# How do substitutions change an antibody's predicted binding to a sporulation protein?

The starting design is an antibody Fv that sits across the strands of its target, a sporulation protein from Bacillota. Every structure and binding outcome here comes from prediction, not experiment.

Target: MARKLSPAERASEIFELPLESFAGVPKLTVTGRSYAVVEHHKGLSLYTKERIEVEGSRVRLCISGTDLSLAAMDREVLILRGEILSAEFE

Starting design: VH: QVQLVQSGAEVKKPGASVKVSCKASGYTFQRRYLHWVRQAPGQGLEWIGYIYPRDGKAYYNQKFKNRVTMTRDTSTSTAYMELSRLRSEDTAVYYCARQLIIIEDVLILKLIWGQGTTLTVSS VL: DIQMTQSPSSLSASVGDRVTITCKASQSLDDSYGNNINWYQQKPGKAPKLLIYAVDILESGVPSRFSGSGSGTDFTLTISPVQAEDFATYYCQQFHYSYLTFGAGTKLELK

Here is the predicted structure of the unmutated complex.
Amino acid sequence: MARKLSPAERASEIFELPLESFAGVPKLTVTGRSYAVVEHHKGLSLYTKERIEVEGSRVRLCISGTDLSLAAMDREVLILRGEILSAEFE
Amino acid sequence: QVQLVQSGAEVKKPGASVKVSCKASGYTFQRRYLHWVRQAPGQGLEWIGYIYPRDGKAYYNQKFKNRVTMTRDTSTSTAYMELSRLRSEDTAVYYCARQLIIIEDVLILKLIWGQGTTLTVSS
Amino acid sequence: DIQMTQSPSSLSASVGDRVTITCKASQSLDDSYGNNINWYQQKPGKAPKLLIYAVDILESGVPSRFSGSGSGTDFTLTISPVQAEDFATYYCQQFHYSYLTFGAGTKLELK
């Protein structure tokens, strides 16, 4: 019986890393330059049209662009849209 | 405990400048927006703008853009707002307020306020 | 951007009354995750105190006689029953991203 792997489980297989290596770290998946999915967030420190900063347990994710907005959200996942120009982990 | 402690009351003459300070504690100063809001006697709350302390970049309400400068010193966790070419209409209480954004099924923005700094501009 | 029109500018009430304060946004707030409504109480010489956030959620420690409601452009704060300590000025506050807009305030006075 094969179940669909979560994004974290798939990355663990590909990179041969322990699954706990991704715990508490925001994960960014970008589709083109217009949509991004952020998982494992601990909220935001910053939300503007030009910059969104996502908190994590050990690092934070900083997304820069234009006309950035939330398209969907819950306690685990954010979906962003806009023109994404860069992303940095700090 | 998040705290914002502001500098003391100021009395100024028209044409002078004032610099109000706001010392933050209980959170990572660099990582949260800090707003400035004023309130003239008997009037409502008026948003002046915000600063992002990590890089010092500020956004100003257009009403104030040519007269206000927001700065900070990250080593002392202190934000500053300077208002120049003072007029009697600038008499107000000036507040700093720290932004916190929370995500649940809705977007939440909360402010933690300083105690306020009274500015009196009189001839 | 969005303007908040708050009414009335003042009202008088007795202890025990039900009062309703309204704010109208110049644009609907239903269609974006980027904005929402808070309500504050302010007494003379004090900073504003958060009562309600996200339209209708009470801040911790705020009595249940305060309630919020609304959607679209129309939002209300209701106090029922009014208590002696509730005579103060009330503000709605909208945010869009990190841009803030305050209503002009409603002074609630003892009749």

Numbering runs sequentially along each chain. In CDR-H3, heavy I101, I103 and L107 cover a largely hydrophobic patch that includes target L44, Y47 and M73. Heavy R31, Y52 and R54 face charged target residues around E53 and E55. Light Y33 lies along target L70 to M73, while light Y97 and S98 meet the stretch around target Y47.

## 1. Heavy D105->S / heavy L107->F

Heavy D105 grazes target M73, and heavy L107 rests on target Y47 and M73. Does swapping them for serine and phenylalanine hurt predicted binding?

No, it is essentially neutral, and the starting design remains the current lead. The phenylalanine keeps the leucine's partners and adds target L70, but light S98 loses its hydrogen bond to the target Y47 backbone. Gain and loss may cancel.

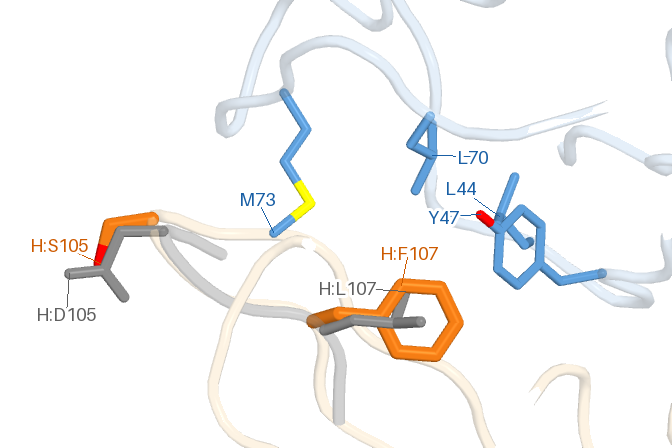
Heavy L107->F / heavy D105->S near target L44, Y47, L70 and M73, with old side chains gray, new ones orange and target residues blue. Throughout, dashed lines are the polar contacts of just the one model drawn; some don't hold up in repeat predictions, and the text doesn't count them.

## 2. Heavy I101->V / light Y33->F

Heavy I101 sits against target L44, and light Y33 spans target L70 to M73. Is this mutant predicted to bind tighter, looser or the same?

Looser, with no reliable placement on the target. One substitution removes a carbon and the other a hydroxyl, and either could be responsible.

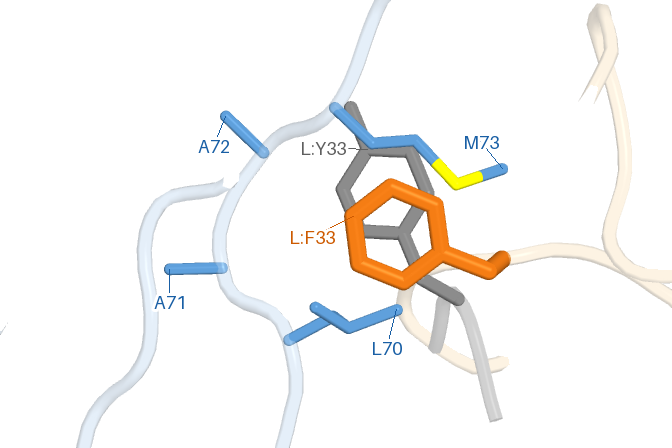
Light Y33->F beside target L70, A71, A72 and M73.

## 3. Heavy I101->L / heavy V106->I / light Y97->K

Heavy I101 meets target L44, and heavy V106 brushes target M73. Light Y97 covers target Y47 to K49, L68 and S69, hydrogen-bonding to the L68 backbone. Would skipping this mutant mean missing a better binder?

No, predicted binding declines, and the pose is uncertain. Lysine near target K49 may be repelled, though its effect is not isolated.

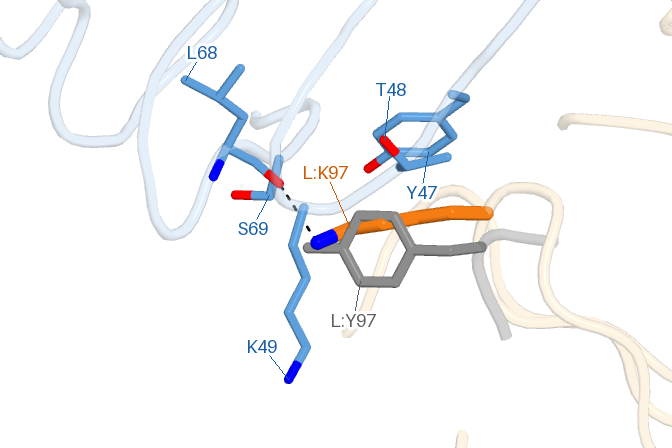
Light Y97->K beside target Y47, T48, K49, L68 and S69.

## 4. Heavy I101->A / light Y97->N

Heavy I101 leans on target L44, while light Y97 bridges the target stretches around Y47 and L68. Are these smaller replacements likely to strengthen binding?

No, they are predicted to weaken it. No dependable pose emerges, but both remove nonpolar surface, which plausibly loosens the packing.

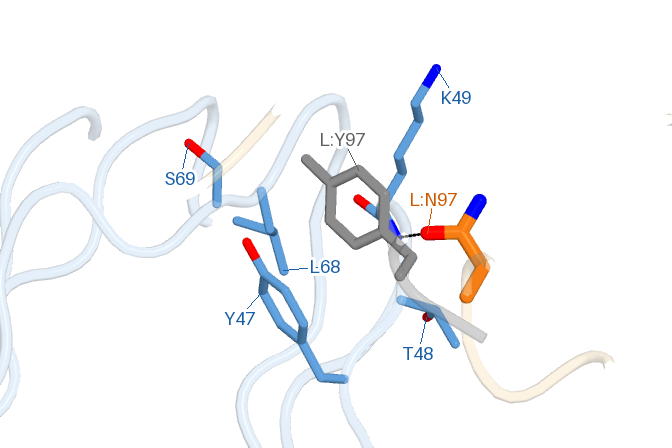
Light Y97->N with target Y47 to K49, L68 and S69.

## 5. Heavy L107->R / light Y97->V

Heavy L107 touches target Y47 and M73, and light Y97 also meets target Y47 and its neighbors. What happens to affinity with arginine and valine in their places?

Predicted affinity falls, and the binding mode is unresolved. A charge on the hydrophobic patch is a reasonable suspect, although the small valine may contribute.

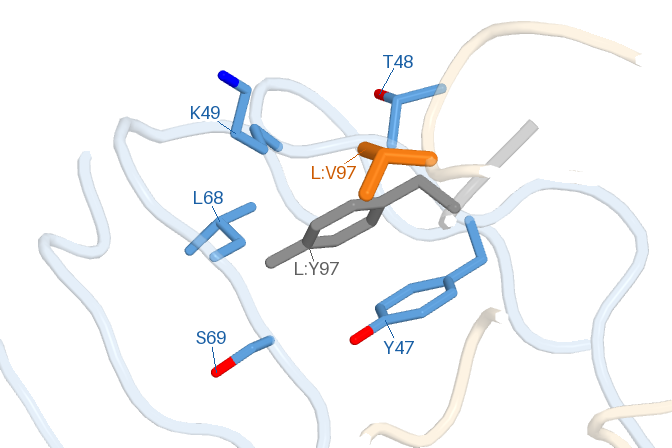
Light Y97->V near target Y47 to K49, L68 and S69.

## 6. Heavy Y33->L / heavy Q99->H / heavy V106->M

Heavy Y33, in CDR-H1, rests on target L46 and T48. Heavy Q99 and V106 only skim target S45 and M73, respectively. Do these substitutions hurt binding?

No, they are predicted to help greatly, and this mutant becomes the current lead. Heavy L33 keeps target L46, heavy H99 has no lasting contact, and heavy M106 still skims target M73. Heavy R54 trades its salt bridge with target E90 for one with E55, leaves the like-charged target R51 and lies against target R60. Leucine may fit better, or the charges may settle more comfortably, but no single substitution can take the credit.

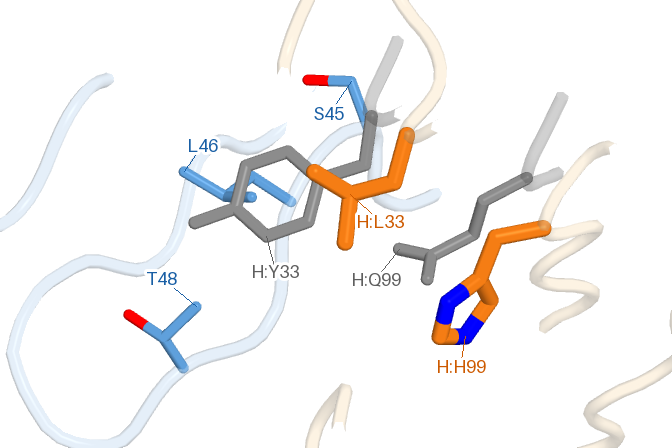
Heavy Y33->L / heavy Q99->H near target S45, L46 and T48.

## 7. Heavy I103->Y / light Y97->H / light S98->W

Heavy I103 nestles among target H41, L44 and M73. Light Y97 covers target Y47 to K49 and hydrogen-bonds to the target backbone at L68, as light S98 does at Y47. What is the verdict: tighter, looser or the same?

Far looser than the current lead, by prediction, with no trustworthy pose. Large rings at heavy 103 and light 98 may crowd places that smaller side chains already fill.

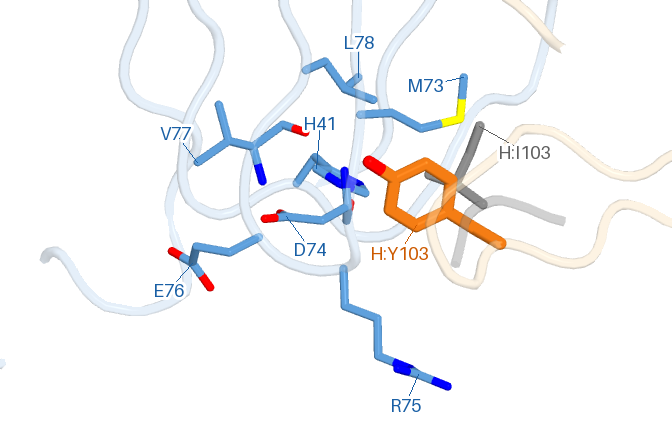
Heavy I103->Y, with the mutant laid onto the earlier design's pose, near target H41 and M73 to L78.

## 8. Heavy R31->G / heavy R32->Y / heavy Y52->D

Heavy R31 forms a salt bridge with target E55, and heavy R32 hydrogen-bonds to the target L44 backbone. Heavy Y52, in CDR-H2, lies on target L46 and hydrogen-bonds to target E53. Would leaving this mutant out forfeit a better binder?

No, computed binding declines sharply, and the antibody cannot be placed reliably. Removing arginines and adding an acid probably suits the target's glutamates poorly.

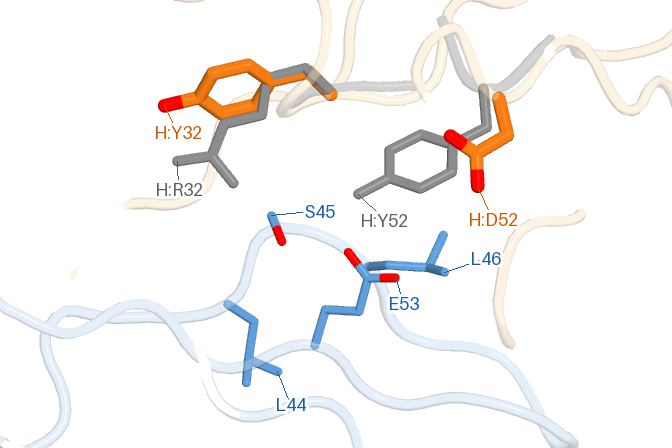
Heavy R32->Y / heavy Y52->D, laid onto the earlier design's pose, near target L44, S45, L46 and E53.

## 9. Heavy M106->V / light Y97->I

Heavy M106 grazes target M73. Light Y97 contacts target Y47 to K49 and L68, with a hydrogen bond to the latter's backbone. Is this pair likely to strengthen binding?

Yes, predicted binding improves, making this the current lead, with heavy 106 back to valine. Light I97 covers target Y47 to K49 and S69 without the hydrogen bond. Heavy R31, R32 and L33 gain packing against target R60, S45 and T48, respectively, while the salt bridges to target E55 and the heavy R32 hydrogen bond disappear. Better packing may outweigh those polar losses, and light 97 evidently needs no ring here.

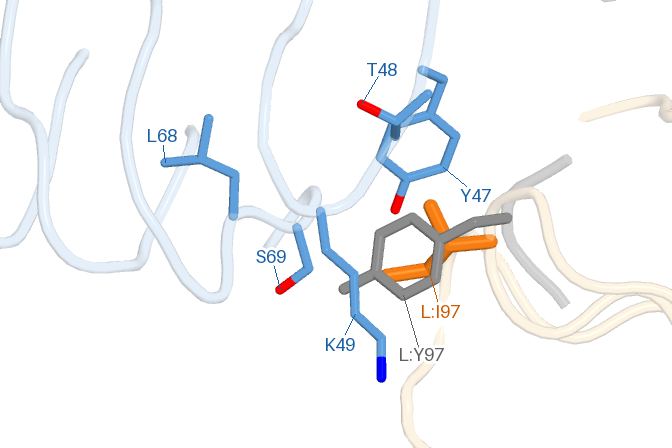
Light Y97->I beside target Y47 to K49, L68 and S69.

## 10. Heavy Y50->T / heavy I103->M

Heavy Y50 lightly touches target T48 and E50, and heavy I103 fits against target H41, L44 and M73. What happens to affinity when both change?

Modelled affinity falls steeply, leaving no convincing pose. Flexible methionine may fill the patch less well than branched isoleucine, or the tyrosine may support nearby loops.

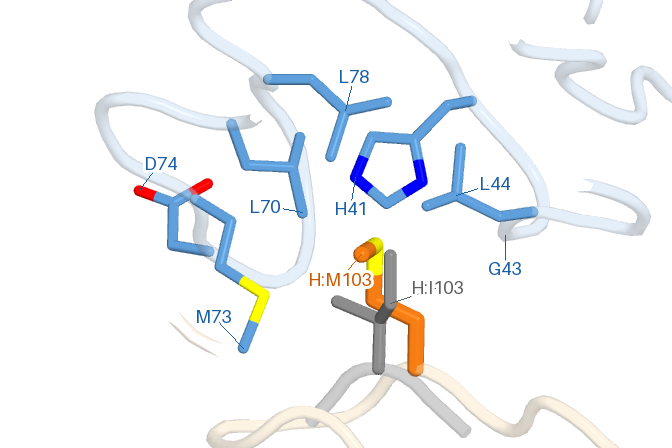
Heavy I103->M among target H41, L44, L70, M73 and L78.

## 11. Heavy R32->N / heavy D105->Q

In the current lead, heavy R32 rests on target S45 and heavy D105 forms a salt bridge with target R75. Does making both neutral hurt binding?

Yes, predicted binding suffers badly. Heavy N32 only brushes target S45, heavy Q105 only brushes target M73 and R75, and heavy R54 nears the like-charged target R60. The lost salt bridge is probably part of the cost.

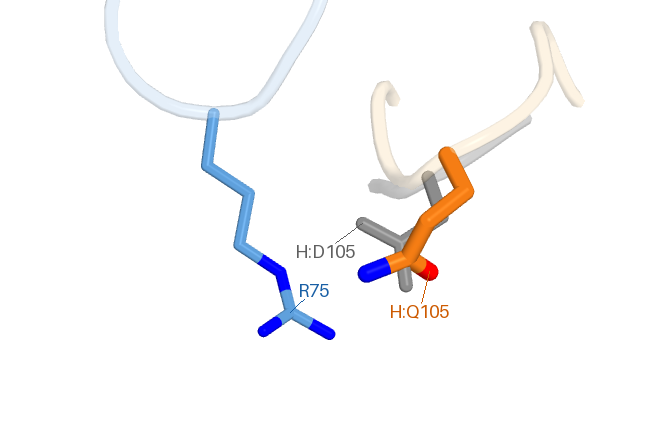
Heavy D105->Q beside target R75.

## 12. Heavy L107->V / light I97->L

Heavy L107 lies against target Y47 and L70, and light I97 against target Y47 to K49 and S69. Is binding tighter, looser or the same after these swaps?

Much looser, in the prediction. Heavy V107 meets target M73 instead, and light L97 loses target S69. Heavy L33, I101 and D105 lose their holds on target T48, L46 and R75, respectively, although heavy R32 and light S98 regain hydrogen bonds to the target backbone. Side-chain shape seems to matter beyond hydrophobicity alone.

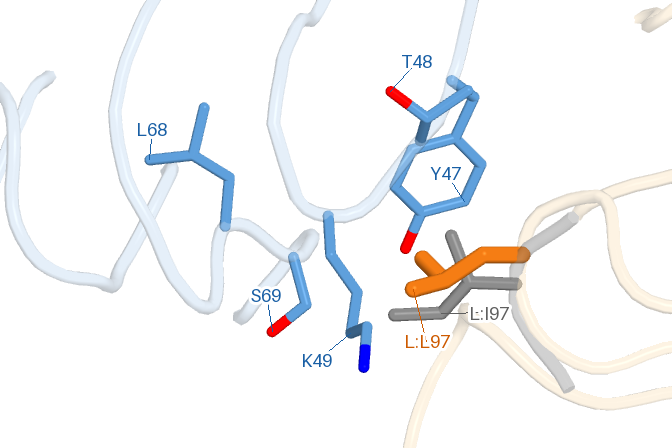
Light I97->L with target Y47 to K49, L68 and S69.

## 13. Heavy Y52->M / light G34->Y

Heavy Y52 touches target L46 and hydrogen-bonds to target E53, while light G34, in CDR-L1, has no stable contact. Would passing over this mutant mean missing a better binder?

No, expected binding declines. Heavy M52 keeps target L46 but loses E53. Light Y34 reaches target Y47, and heavy R32 regains its bond to the target L44 backbone. These gains may not repay the missing hydroxyl at heavy 52.

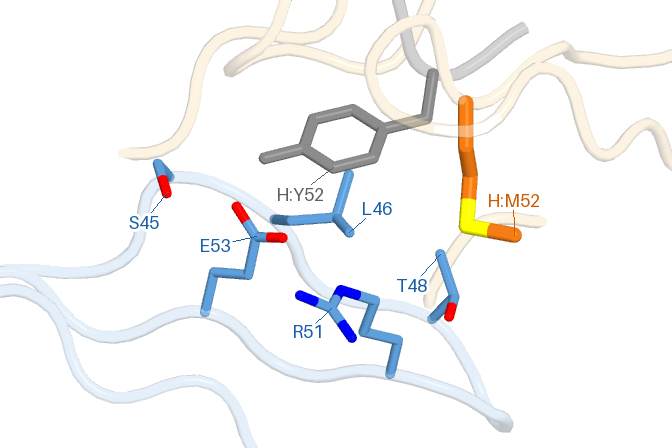
Heavy Y52->M near target S45, L46, T48, R51 and E53.

## 14. Heavy Y52->D / heavy D105->G / light D31->E

Heavy Y52 engages target L46 and E53, heavy D105 pairs with target R75, and light D31 has no consistent partner. Are these substitutions likely to strengthen binding?

No, they are predicted to weaken it greatly. Heavy D52 puts a negative charge beside target E53, heavy G105 merely grazes target M73, and light E31 stays unengaged. Repulsion and the lost salt bridge probably add up.

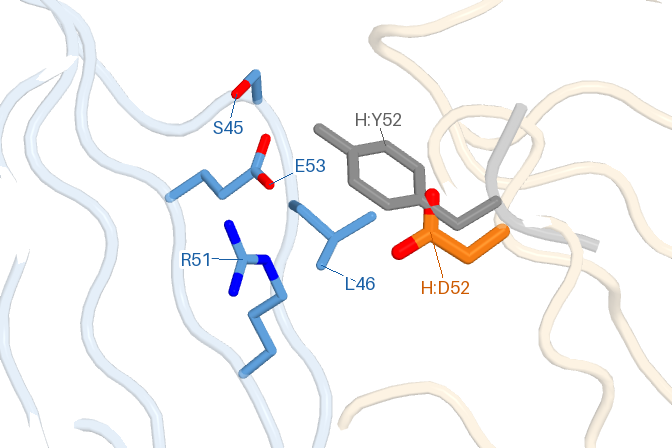
Heavy Y52->D near target S45, L46, R51 and E53.

## 15. Heavy L109->Q / light G34->S

Neither heavy L109, in CDR-H3, nor light G34 keeps regular contact with the target. What happens to affinity with polar side chains there?

Predicted affinity rises, and this mutant becomes the current lead. Heavy Q109 remains out of steady contact, while light S34 skims target Y47, S69, L70 and R81. Light Y33 and S98 gain backbone hydrogen bonds with target Y47, though the latter loses its packing against target T48. Heavy R31 recovers its salt bridge with target E55. The benefit may be indirect, with either substitution helping the loops settle.

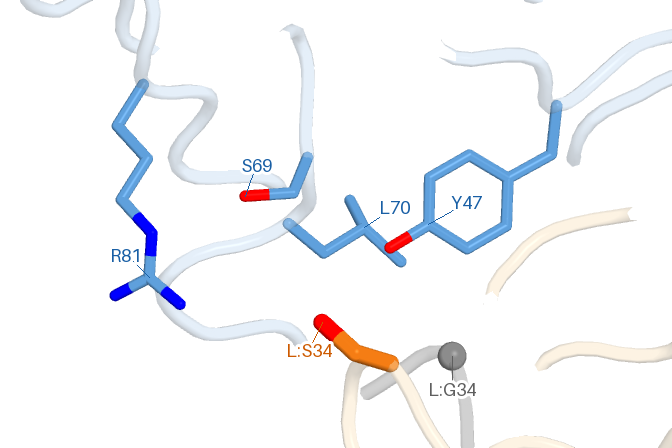
Light G34->S beside target Y47, S69, L70 and R81.

## 16. Heavy E104->Q / heavy D105->W

Heavy E104 lies against target R75, and heavy D105 forms a salt bridge with it. Does replacing both acids hurt binding?

Yes, computed binding suffers severely. Heavy Q104 only brushes target M73 and D74, and heavy W105 rests on target E13, outside the current lead's site. This suggests an altered pose once target R75 loses its acidic partners.

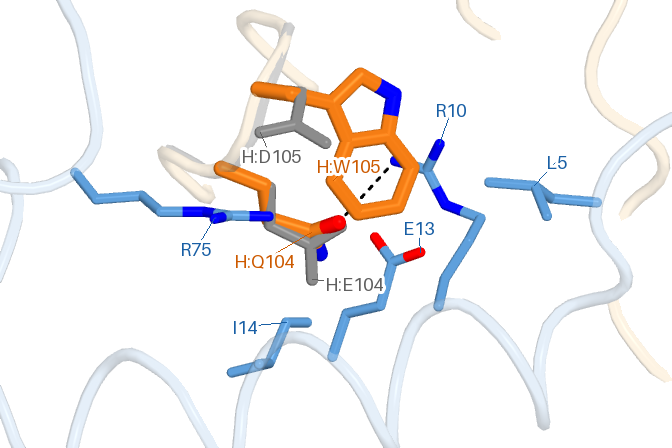
Heavy D105->W / heavy E104->Q, with the old binder laid onto the new pose, near target L5, R10, E13, I14 and R75.

## What does this target want from a binder?

The best design is mutant 15, carrying heavy Y33->L / heavy Q99->H / heavy L109->Q / light G34->S / light Y97->I. It is predicted to bind far better than the start, with a confidently modelled interface.

Final design: VH: QVQLVQSGAEVKKPGASVKVSCKASGYTFQRRLLHWVRQAPGQGLEWIGYIYPRDGKAYYNQKFKNRVTMTRDTSTSTAYMELSRLRSEDTAVYYCARHLIIIEDVLIQKLIWGQGTTLTVSS VL: DIQMTQSPSSLSASVGDRVTITCKASQSLDDSYSNNINWYQQKPGKAPKLLIYAVDILESGVPSRFSGSGSGTDFTLTISPVQAEDFATYYCQQFHISYLTFGAGTKLELK

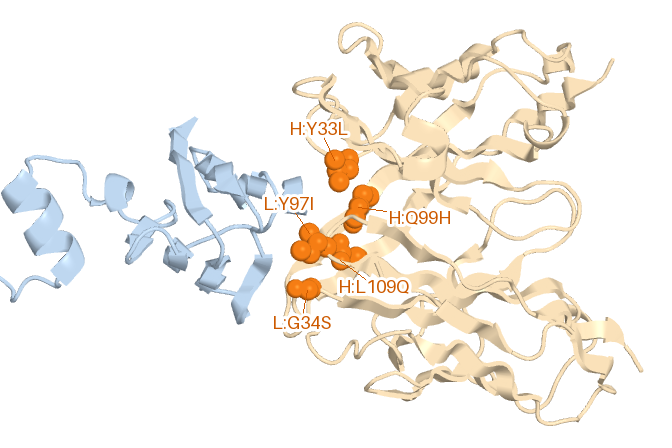
The final complex, with the target pale blue, the binder pale orange and side chains that differ from the start as orange spheres.

The predictions favor a closely fitted aliphatic center: heavy I101, I103 and L107 over target L44, Y47 and M73, heavy L33 on target L46 and T48, and light I97 along target Y47 to K49. Light Y33 extends the packing across target L70 to M73. Serine suits light 98, which bonds to the target Y47 backbone, and appears to suit light 34.

Around this center, they favor complementary polar groups: heavy Y52 hydrogen-bonding to target E53, heavy R31 and R54 facing target E55, E53 and E90, heavy E104 and D105 beside target R75, and light D31 paired with target R81.

They disfavor an acid at heavy 52, loss of the acid at heavy 105 once it pairs with target R75, positive charge in the center, and bulky rings at heavy 103 and light 98. Even conservative hydrophobic swaps can lower predicted affinity. Because every mutant combines substitutions, these preferences for individual positions remain inferences.